# Designing a minibinder against a DUF4054 protein, variant by variant

The target is the DUF4054 domain-containing protein from Acinetobacter qingfengensis.

Target sequence: MSVNFTNKPNYFFFAQALINFLQGKIQSGVITDSRHSFALATIYETFGQDLAASTANLDGILNIADNYYAGDDPQQKLIEQYRINAESNQIEFIFNEATVNAIKYGAELHAPDPTLYE

Starting minibinder sequence: SRFERILRRLENAINRLLIKFMRNLLSEEIREEVFEEMRELFEEYYEEVAEDDDVDEEELEFLREFMQYFPDLFDQAEKYAEKYIEEQEEEANQ

Every structure and effect described here is computed, with the effects judged from a structure prediction model's view of the interface; nothing has been measured.

## R16Y, I19L, M22Y and A77M

Problem: Helix 1 of the binder carries R16, I19 and M22, and helix 3 carries A77. What happens if these become Y16, L19, Y22 and M77 together?

Solution: A large predicted loss, so the starting design remains the working design. Before the change, R16 forms a salt bridge with target D113, I19 touches target A111, A77 meets target F13, and M22 sits against target F13, Q16 and A17. The variant has no reliable predicted placement, so its new contacts can't be read. R16Y does remove the positive charge that pairs with D113, which may contribute, but four mutations share the result.

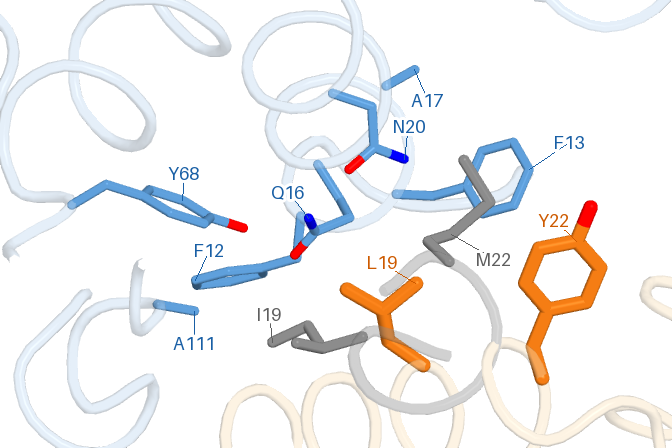
Close-up of I19L and M22Y, with the old side chains gray, the new ones orange and target residues such as F13, Q16 and A111 blue. Throughout, dashed lines are the polar contacts of just the one model drawn; the description keeps to bonds found in a majority of the models.

## F3M and L18W

Problem: Both residues are on helix 1, F3 near its start and L18 further along. Can a flexible methionine replace F3 while a large tryptophan replaces L18?

Solution: The modelled interface deteriorates, and the working design stays unchanged. F3 originally rests against target M1 and V3, and L18 against target P9. With the mutations, the model settles on no dependable arrangement. Tryptophan's extra bulk may be hard to fit near P9, though F3M could equally be responsible.

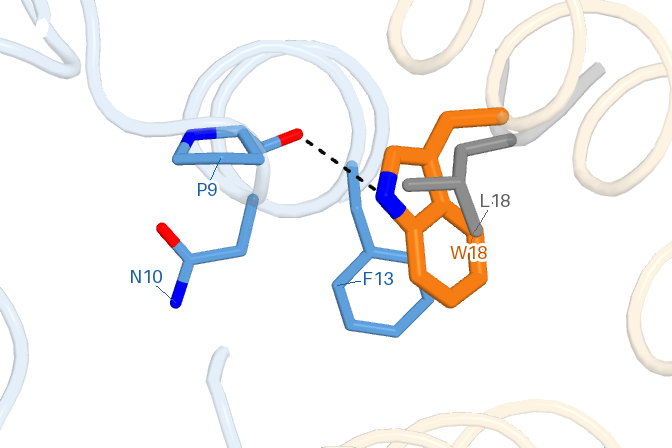
Close-up of L18W beside target residues P9, N10 and F13.

## R8H, N12W, N15W and M22W

Problem: Four helix 1 positions change at once, three of them to tryptophan. Does more aromatic surface help here?

Solution: This variant is expected to be a much weaker binder and is set aside. N12 hydrogen-bonds to target E118 and touches P114, N15 lies against target F12 and P114, and M22 covers F13, Q16 and A17; R8 has no lasting contact. No trustworthy pose replaces these. Three large side chains probably crowd a surface that had been met by smaller ones, but the mutations can't be separated.

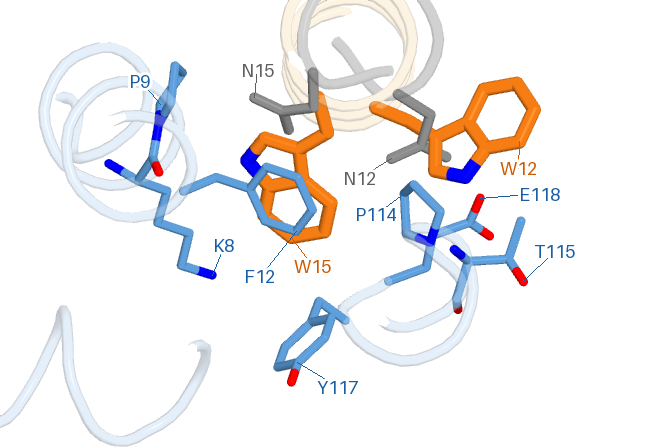
Close-up of N12W and N15W, with target residues F12, P114 and E118 among those drawn.

## F70V

Problem: F70 is on helix 3 and has no lasting contact with the target. Does trimming it to valine matter?

Solution: It is predicted to boost binding, and V70 joins the working design. Neither the old nor the new side chain holds a steady contact with the target, so the interface doesn't explain the gain.

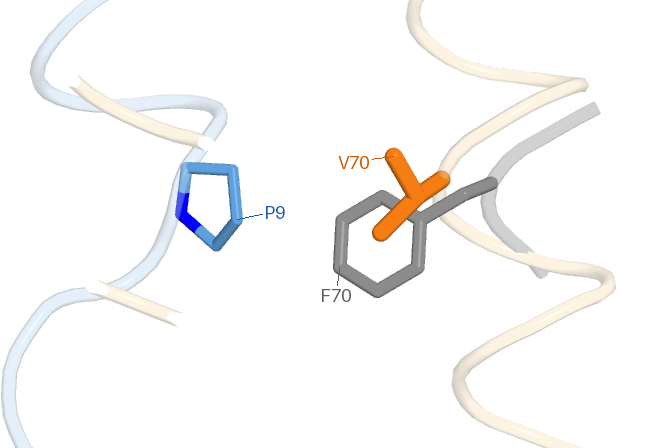
Close-up of F70V, with target residue P9 drawn.

## N12Y and L73Q

Problem: N12 on helix 1 becomes tyrosine, and L73 on helix 3 becomes glutamine. Can one position gain an aromatic ring while the other turns polar?

Solution: Binding is predicted to diminish greatly, so both mutations are dropped. N12 had touched target P114 and T115 and hydrogen-bonded to E118, while L73 had covered target P9 and N10. The variant's pose is too uncertain to show what follows. Swapping greasy L73 for a polar residue beside proline is a plausible cost, as is the added size at position 12.

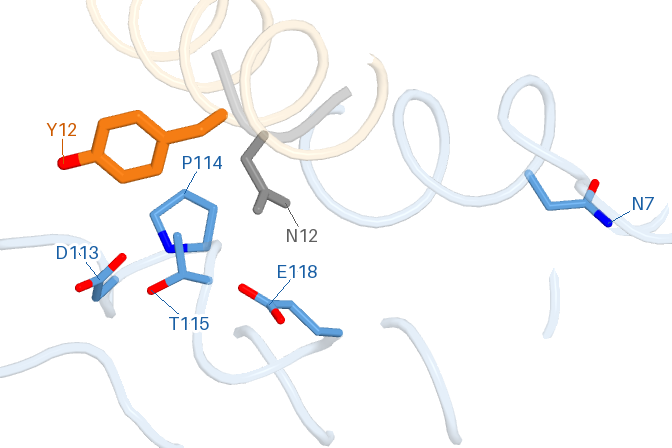
Close-up of N12Y near target residues P114, T115 and E118.

## M22P and Y69F

Problem: M22 lies within helix 1, and Y69 is on helix 3. What if the first becomes proline and the second loses its hydroxyl group?

Solution: The predicted loss is large, and the working design keeps M22 and Y69. M22 contacts target F13, Q16 and A17, and its backbone hydrogen-bonds to target N20; Y69 rests on target P9. Those contacts have no confident replacement. Proline is a poor fit inside a helix, so M22P is a likely contributor, although Y69F was not tested alone.

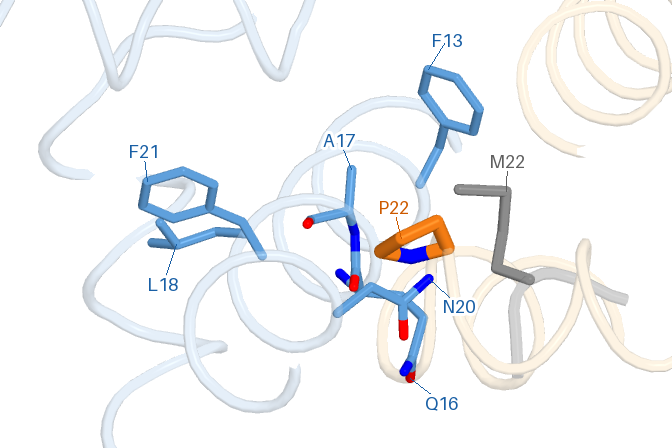
Close-up of M22P, with the variant laid onto the earlier design's pose near target residues F13, A17 and N20.

## M22E

Problem: Now position 22 on helix 1 changes by itself. Can it carry a negative charge?

Solution: The modelled interface deteriorates sharply, and M22 is kept. This time the effect belongs to one mutation. M22 sits against target F13, Q16 and A17, with a backbone hydrogen bond to N20, while the variant yields no secure pose. A charged side chain is probably costly beside F13 and A17, which offer it no partner.

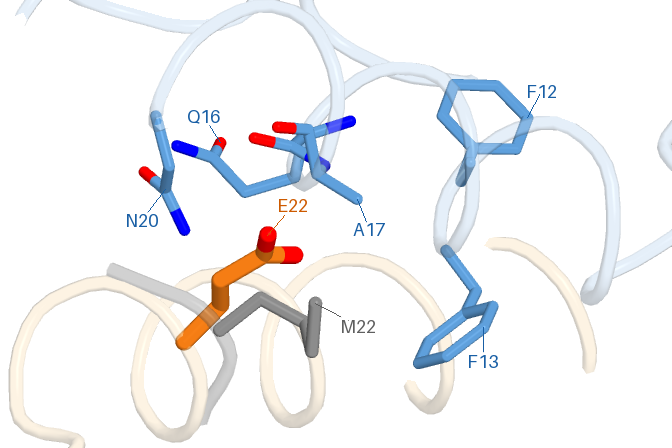
Close-up of M22E, with the variant laid onto the earlier design's pose near target residues F13, Q16 and N20.

## L18T and Q76M

Problem: Helix 1 trades L18 for a smaller, more polar threonine, while helix 3 trades Q76 for a greasy methionine. Is that a useful exchange?

Solution: A predicted gain, and both mutations enter the working design. T18 keeps L18's contact with target F13 but gives up P9. Q76 had no steady partner; M76 reaches target F13, F14 and D50. Elsewhere, binder F62 meets target N4, and K83 hydrogen-bonds to the backbone of E45. The new hydrophobic contact from M76 may help, but the pair was tested together.

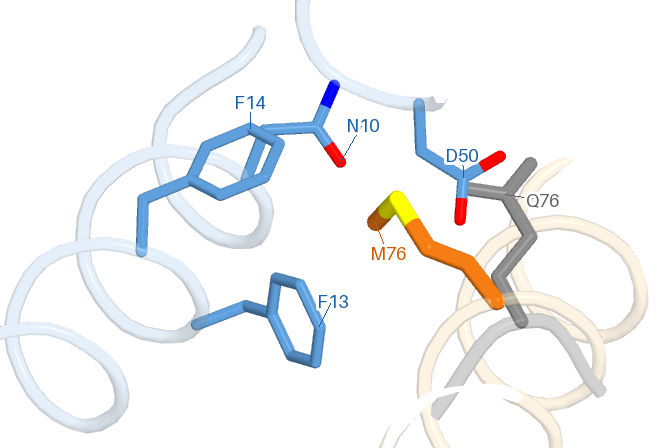
Close-up of Q76M, with target residues N10, F13, F14 and D50 drawn.

## R23Q, V49F, A77F and K79R

Problem: The changes span all three binder helices: R23Q on helix 1, V49F on helix 2, and A77F and K79R on helix 3. Do they work as a set?

Solution: The set is expected to make a stronger binder, and all four are carried forward. Q23 loses R23's salt bridge with target E108 and its hydrogen bond to the backbone of L109, but hydrogen-bonds to target Q16. F77 still meets F13, now with an aromatic ring, and R79 forms a salt bridge with target D50. F49 has no steady contact. The new charge pair may offset the lost one, though contacts from binder F3, F62 and Y69 also disappear.

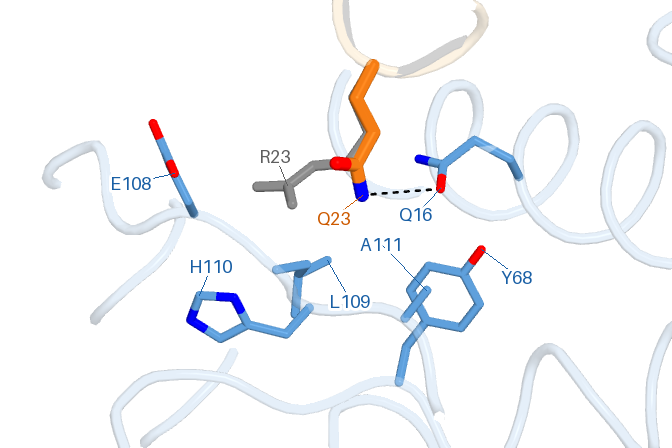
Close-up of R23Q, with target residues Q16, E108 and L109 among those drawn.

## M22V and F62Y

Problem: Position 22 on helix 1 gets a shorter hydrophobic side chain, and F62 on helix 3 gains a hydroxyl group. Are these mild changes tolerated?

Solution: More than tolerated: the modelled interface improves, and both stay. V22 preserves every contact M22 had, with target F13, Q16 and A17 and through its backbone with N20. Y62 only grazes target F5, which F62 had covered. Binder F21 now reaches F13, and Y80 gains F47 and L51. Valine evidently fits this patch in the model, but the gain can't be assigned to either mutation.

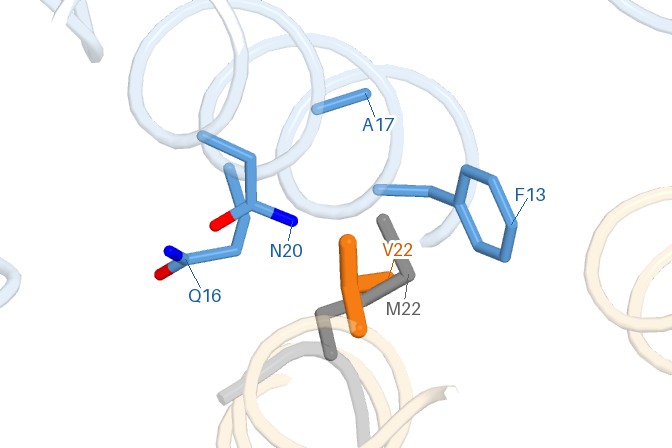
Close-up of M22V against target residues F13, Q16, A17 and N20.

## Y69W and F77D

Problem: On helix 3, Y69 becomes a larger aromatic and F77 becomes an acid. Can position 77 be charged?

Solution: A large predicted loss, so Y69 and F77 remain. W69 gains target T6, and Y62 hydrogen-bonds to the backbone of V3. D77 still lies against target F13, where a negative charge is probably a poor match for an aromatic ring. Contacts from F21 to F13 and from Y80 to L51 vanish too. Which mutation does the harm is unproven.

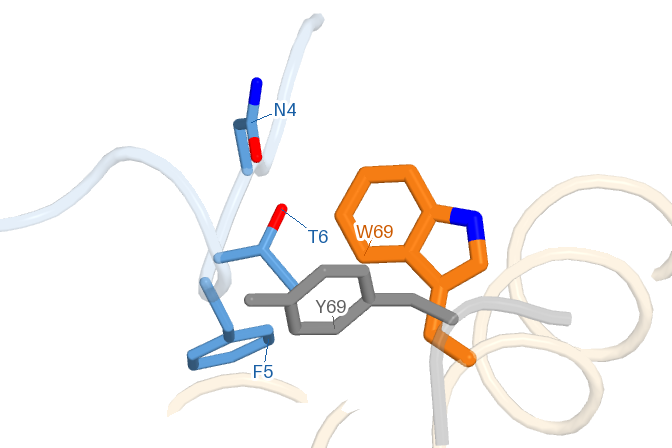
Close-up of Y69W near target residues N4, F5 and T6, with the old binder laid onto the new pose.

## L25F

Problem: L25 is in the loop after helix 1, at the fringe of the interface. Does a bigger, aromatic side chain fit there?

Solution: Binding is predicted to diminish greatly, and L25 is retained. Both L25 and F25 only brush target N20. The larger change is at binder Y80, which loses its hydrogen bond to the backbone of T46 and its contacts with F47 and L51, while gaining A17. The added bulk may disturb the pose at a distance.

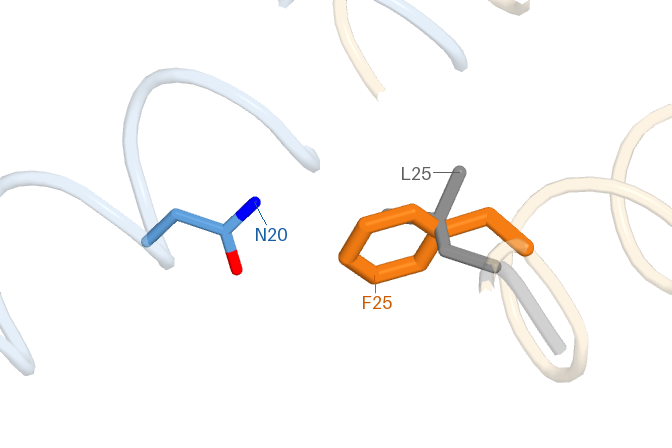
Close-up of L25F beside target residue N20, with the old binder laid onto the new pose.

## V22I and E65D

Problem: Isoleucine adds one carbon to V22 on helix 1, and aspartate removes one from E65 on helix 3. Could such small changes matter?

Solution: The variant is expected to be a far weaker binder and goes no further. V22 contacts target F13, Q16 and A17, with its backbone bonded to N20, and E65 touches target V3. The variant has no clear pose, so the contacts can't say whether position 22, position 65 or both are at fault.

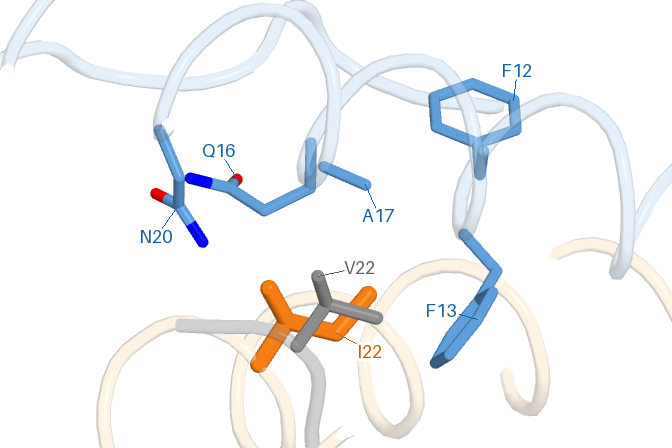
Close-up of V22I, with target residues F13, Q16, A17 and N20 among those drawn.

## T18W, I19H, Y62W and Y69T

Problem: Helix 1 takes T18W and I19H, and helix 3 takes Y62W and Y69T. Can the interface absorb all four?

Solution: The modelled interface deteriorates badly, and none is kept. T18 had met target P9 and F13, and I19 had covered F12 and A111; Y62 made slight contact with F5, and Y69 had no steady one. The model offers no convincing new arrangement. Replacing hydrophobic I19 with polar histidine is one plausible cost among several.

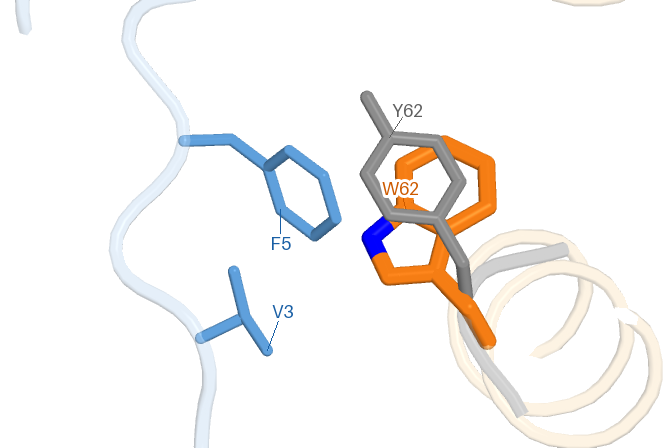
Close-up of Y62W near target residues V3 and F5, with the variant laid onto the earlier design's pose.

## R8W and F77H

Problem: R8 on helix 1 gives up its charge for tryptophan, and F77 on helix 3 becomes histidine. Do these aromatic rings serve as well?

Solution: A predicted loss, and the working design stands. R8 had been near target E118, an acid that suits its positive charge; W8 contacts T115 instead. H77 keeps touching F13, but binder F21 no longer does. Binder E11 gains a salt bridge with target K8. Losing the R8–E118 pairing may outweigh that, though F77H is a second suspect.

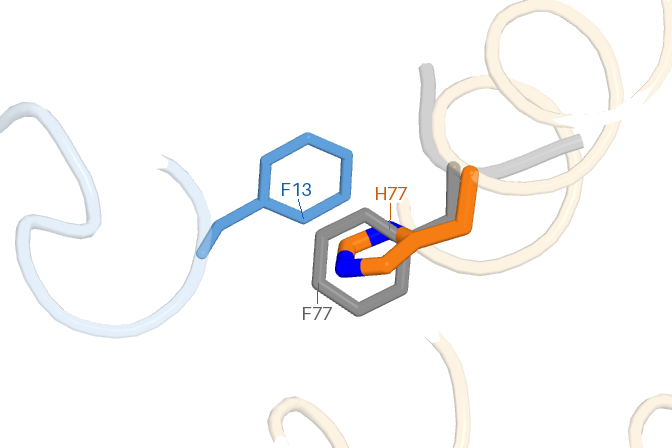
Close-up of F77H beside target residue F13.

## F66N

Problem: F66 on helix 3 rests against target F5. Can a small polar side chain do better?

Solution: Yes, N66 alone is predicted to boost binding, and it joins the working design. It touches target F5 and T6, and hydrogen-bonds to T6 and to the backbone of both residues. Binder L10 and F42 also reach F5, with F42 meeting T6 as well, while F21 loses F13. The new hydrogen bonds are the likely benefit, since phenylalanine's side chain could not make them.

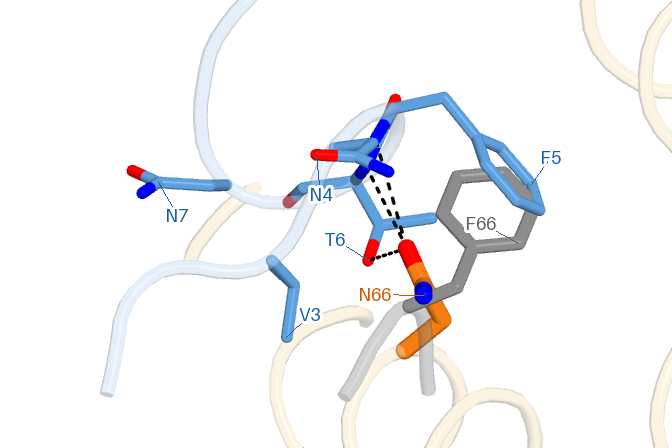
Close-up of F66N among target residues V3, N4, F5, T6 and N7.

## V22I, F42I, N66H and Y80V

Problem: One mutation falls on helix 1, one on helix 2 and two on helix 3. Can these four contact residues all be replaced?

Solution: A large predicted loss, so all four are rejected. V22 had its contacts with target F13, Q16 and A17, F42 met F5 and T6, and N66 hydrogen-bonded around F5 and T6. Y80 touched F13 and F47 and hydrogen-bonded to the backbone of T46. No reliable pose succeeds them. Valine cannot make Y80's side-chain hydrogen bond, one probable cost among four changes.

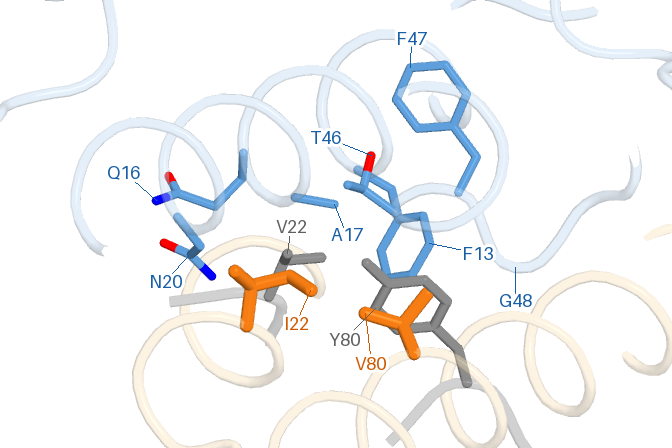
Close-up of V22I and Y80V, with target residues F13, A17, N20 and T46 among those drawn.

## The final design

The best design overall is the working design that gained F66N, with a large predicted improvement over the start.

Final minibinder sequence: SRFERILRRLENAINRLTIKFVQNLLSEEIREEVFEEMRELFEEYYEEFAEDDDVDEEELEYLRENMQYVPDLFDMFERYAEKYIEEQEEEANQ

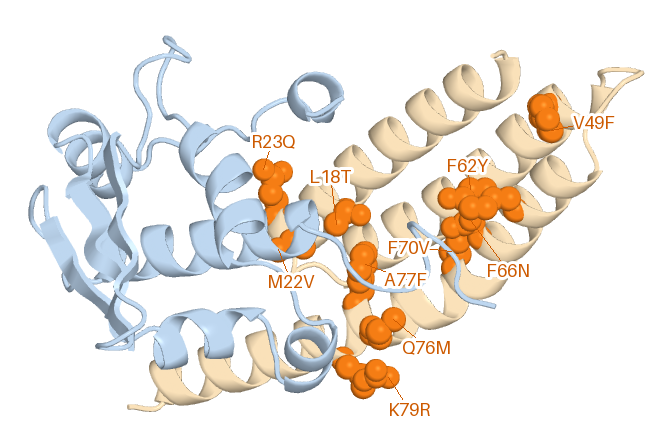
The whole final complex, with the target pale blue, the binder pale orange and the side chains that differ from the start shown as orange spheres.

## What this target wants from a binder

The predictions favor a compact hydrophobic residue at position 22, facing target F13, Q16 and A17. Valine is in the best design; glutamate alone is costly, and the variants with tyrosine, tryptophan, proline or isoleucine all lose, though alongside other mutations.

Nearby, the predictions favor phenylalanine at 77 against F13, with aspartate and histidine both found in losing pairs. Threonine at 18 looks safer than tryptophan. Tyrosine at 80, which reaches F13, F47 and the backbone of T46, seems worth keeping.

At the target's N-terminal loop, asparagine at 66 has the clearest support: it gains alone, with hydrogen bonds around F5 and T6. Leucine at 73 suits the stretch from T6 to P9, where a polar swap came with a loss.

Toward the target's C-terminal end, the best design keeps asparagine at 12 for P114, T115 and E118, and arginines at 8 and 16 near acidic E118 and D113. Large aromatics at these positions appear only in losing variants, always in company.

What the predictions advise against is charge beside F13 and extra bulk where the fit is already close, including at L25 in the loop. The gain from F70V is a reminder that some effects have no visible cause at the interface.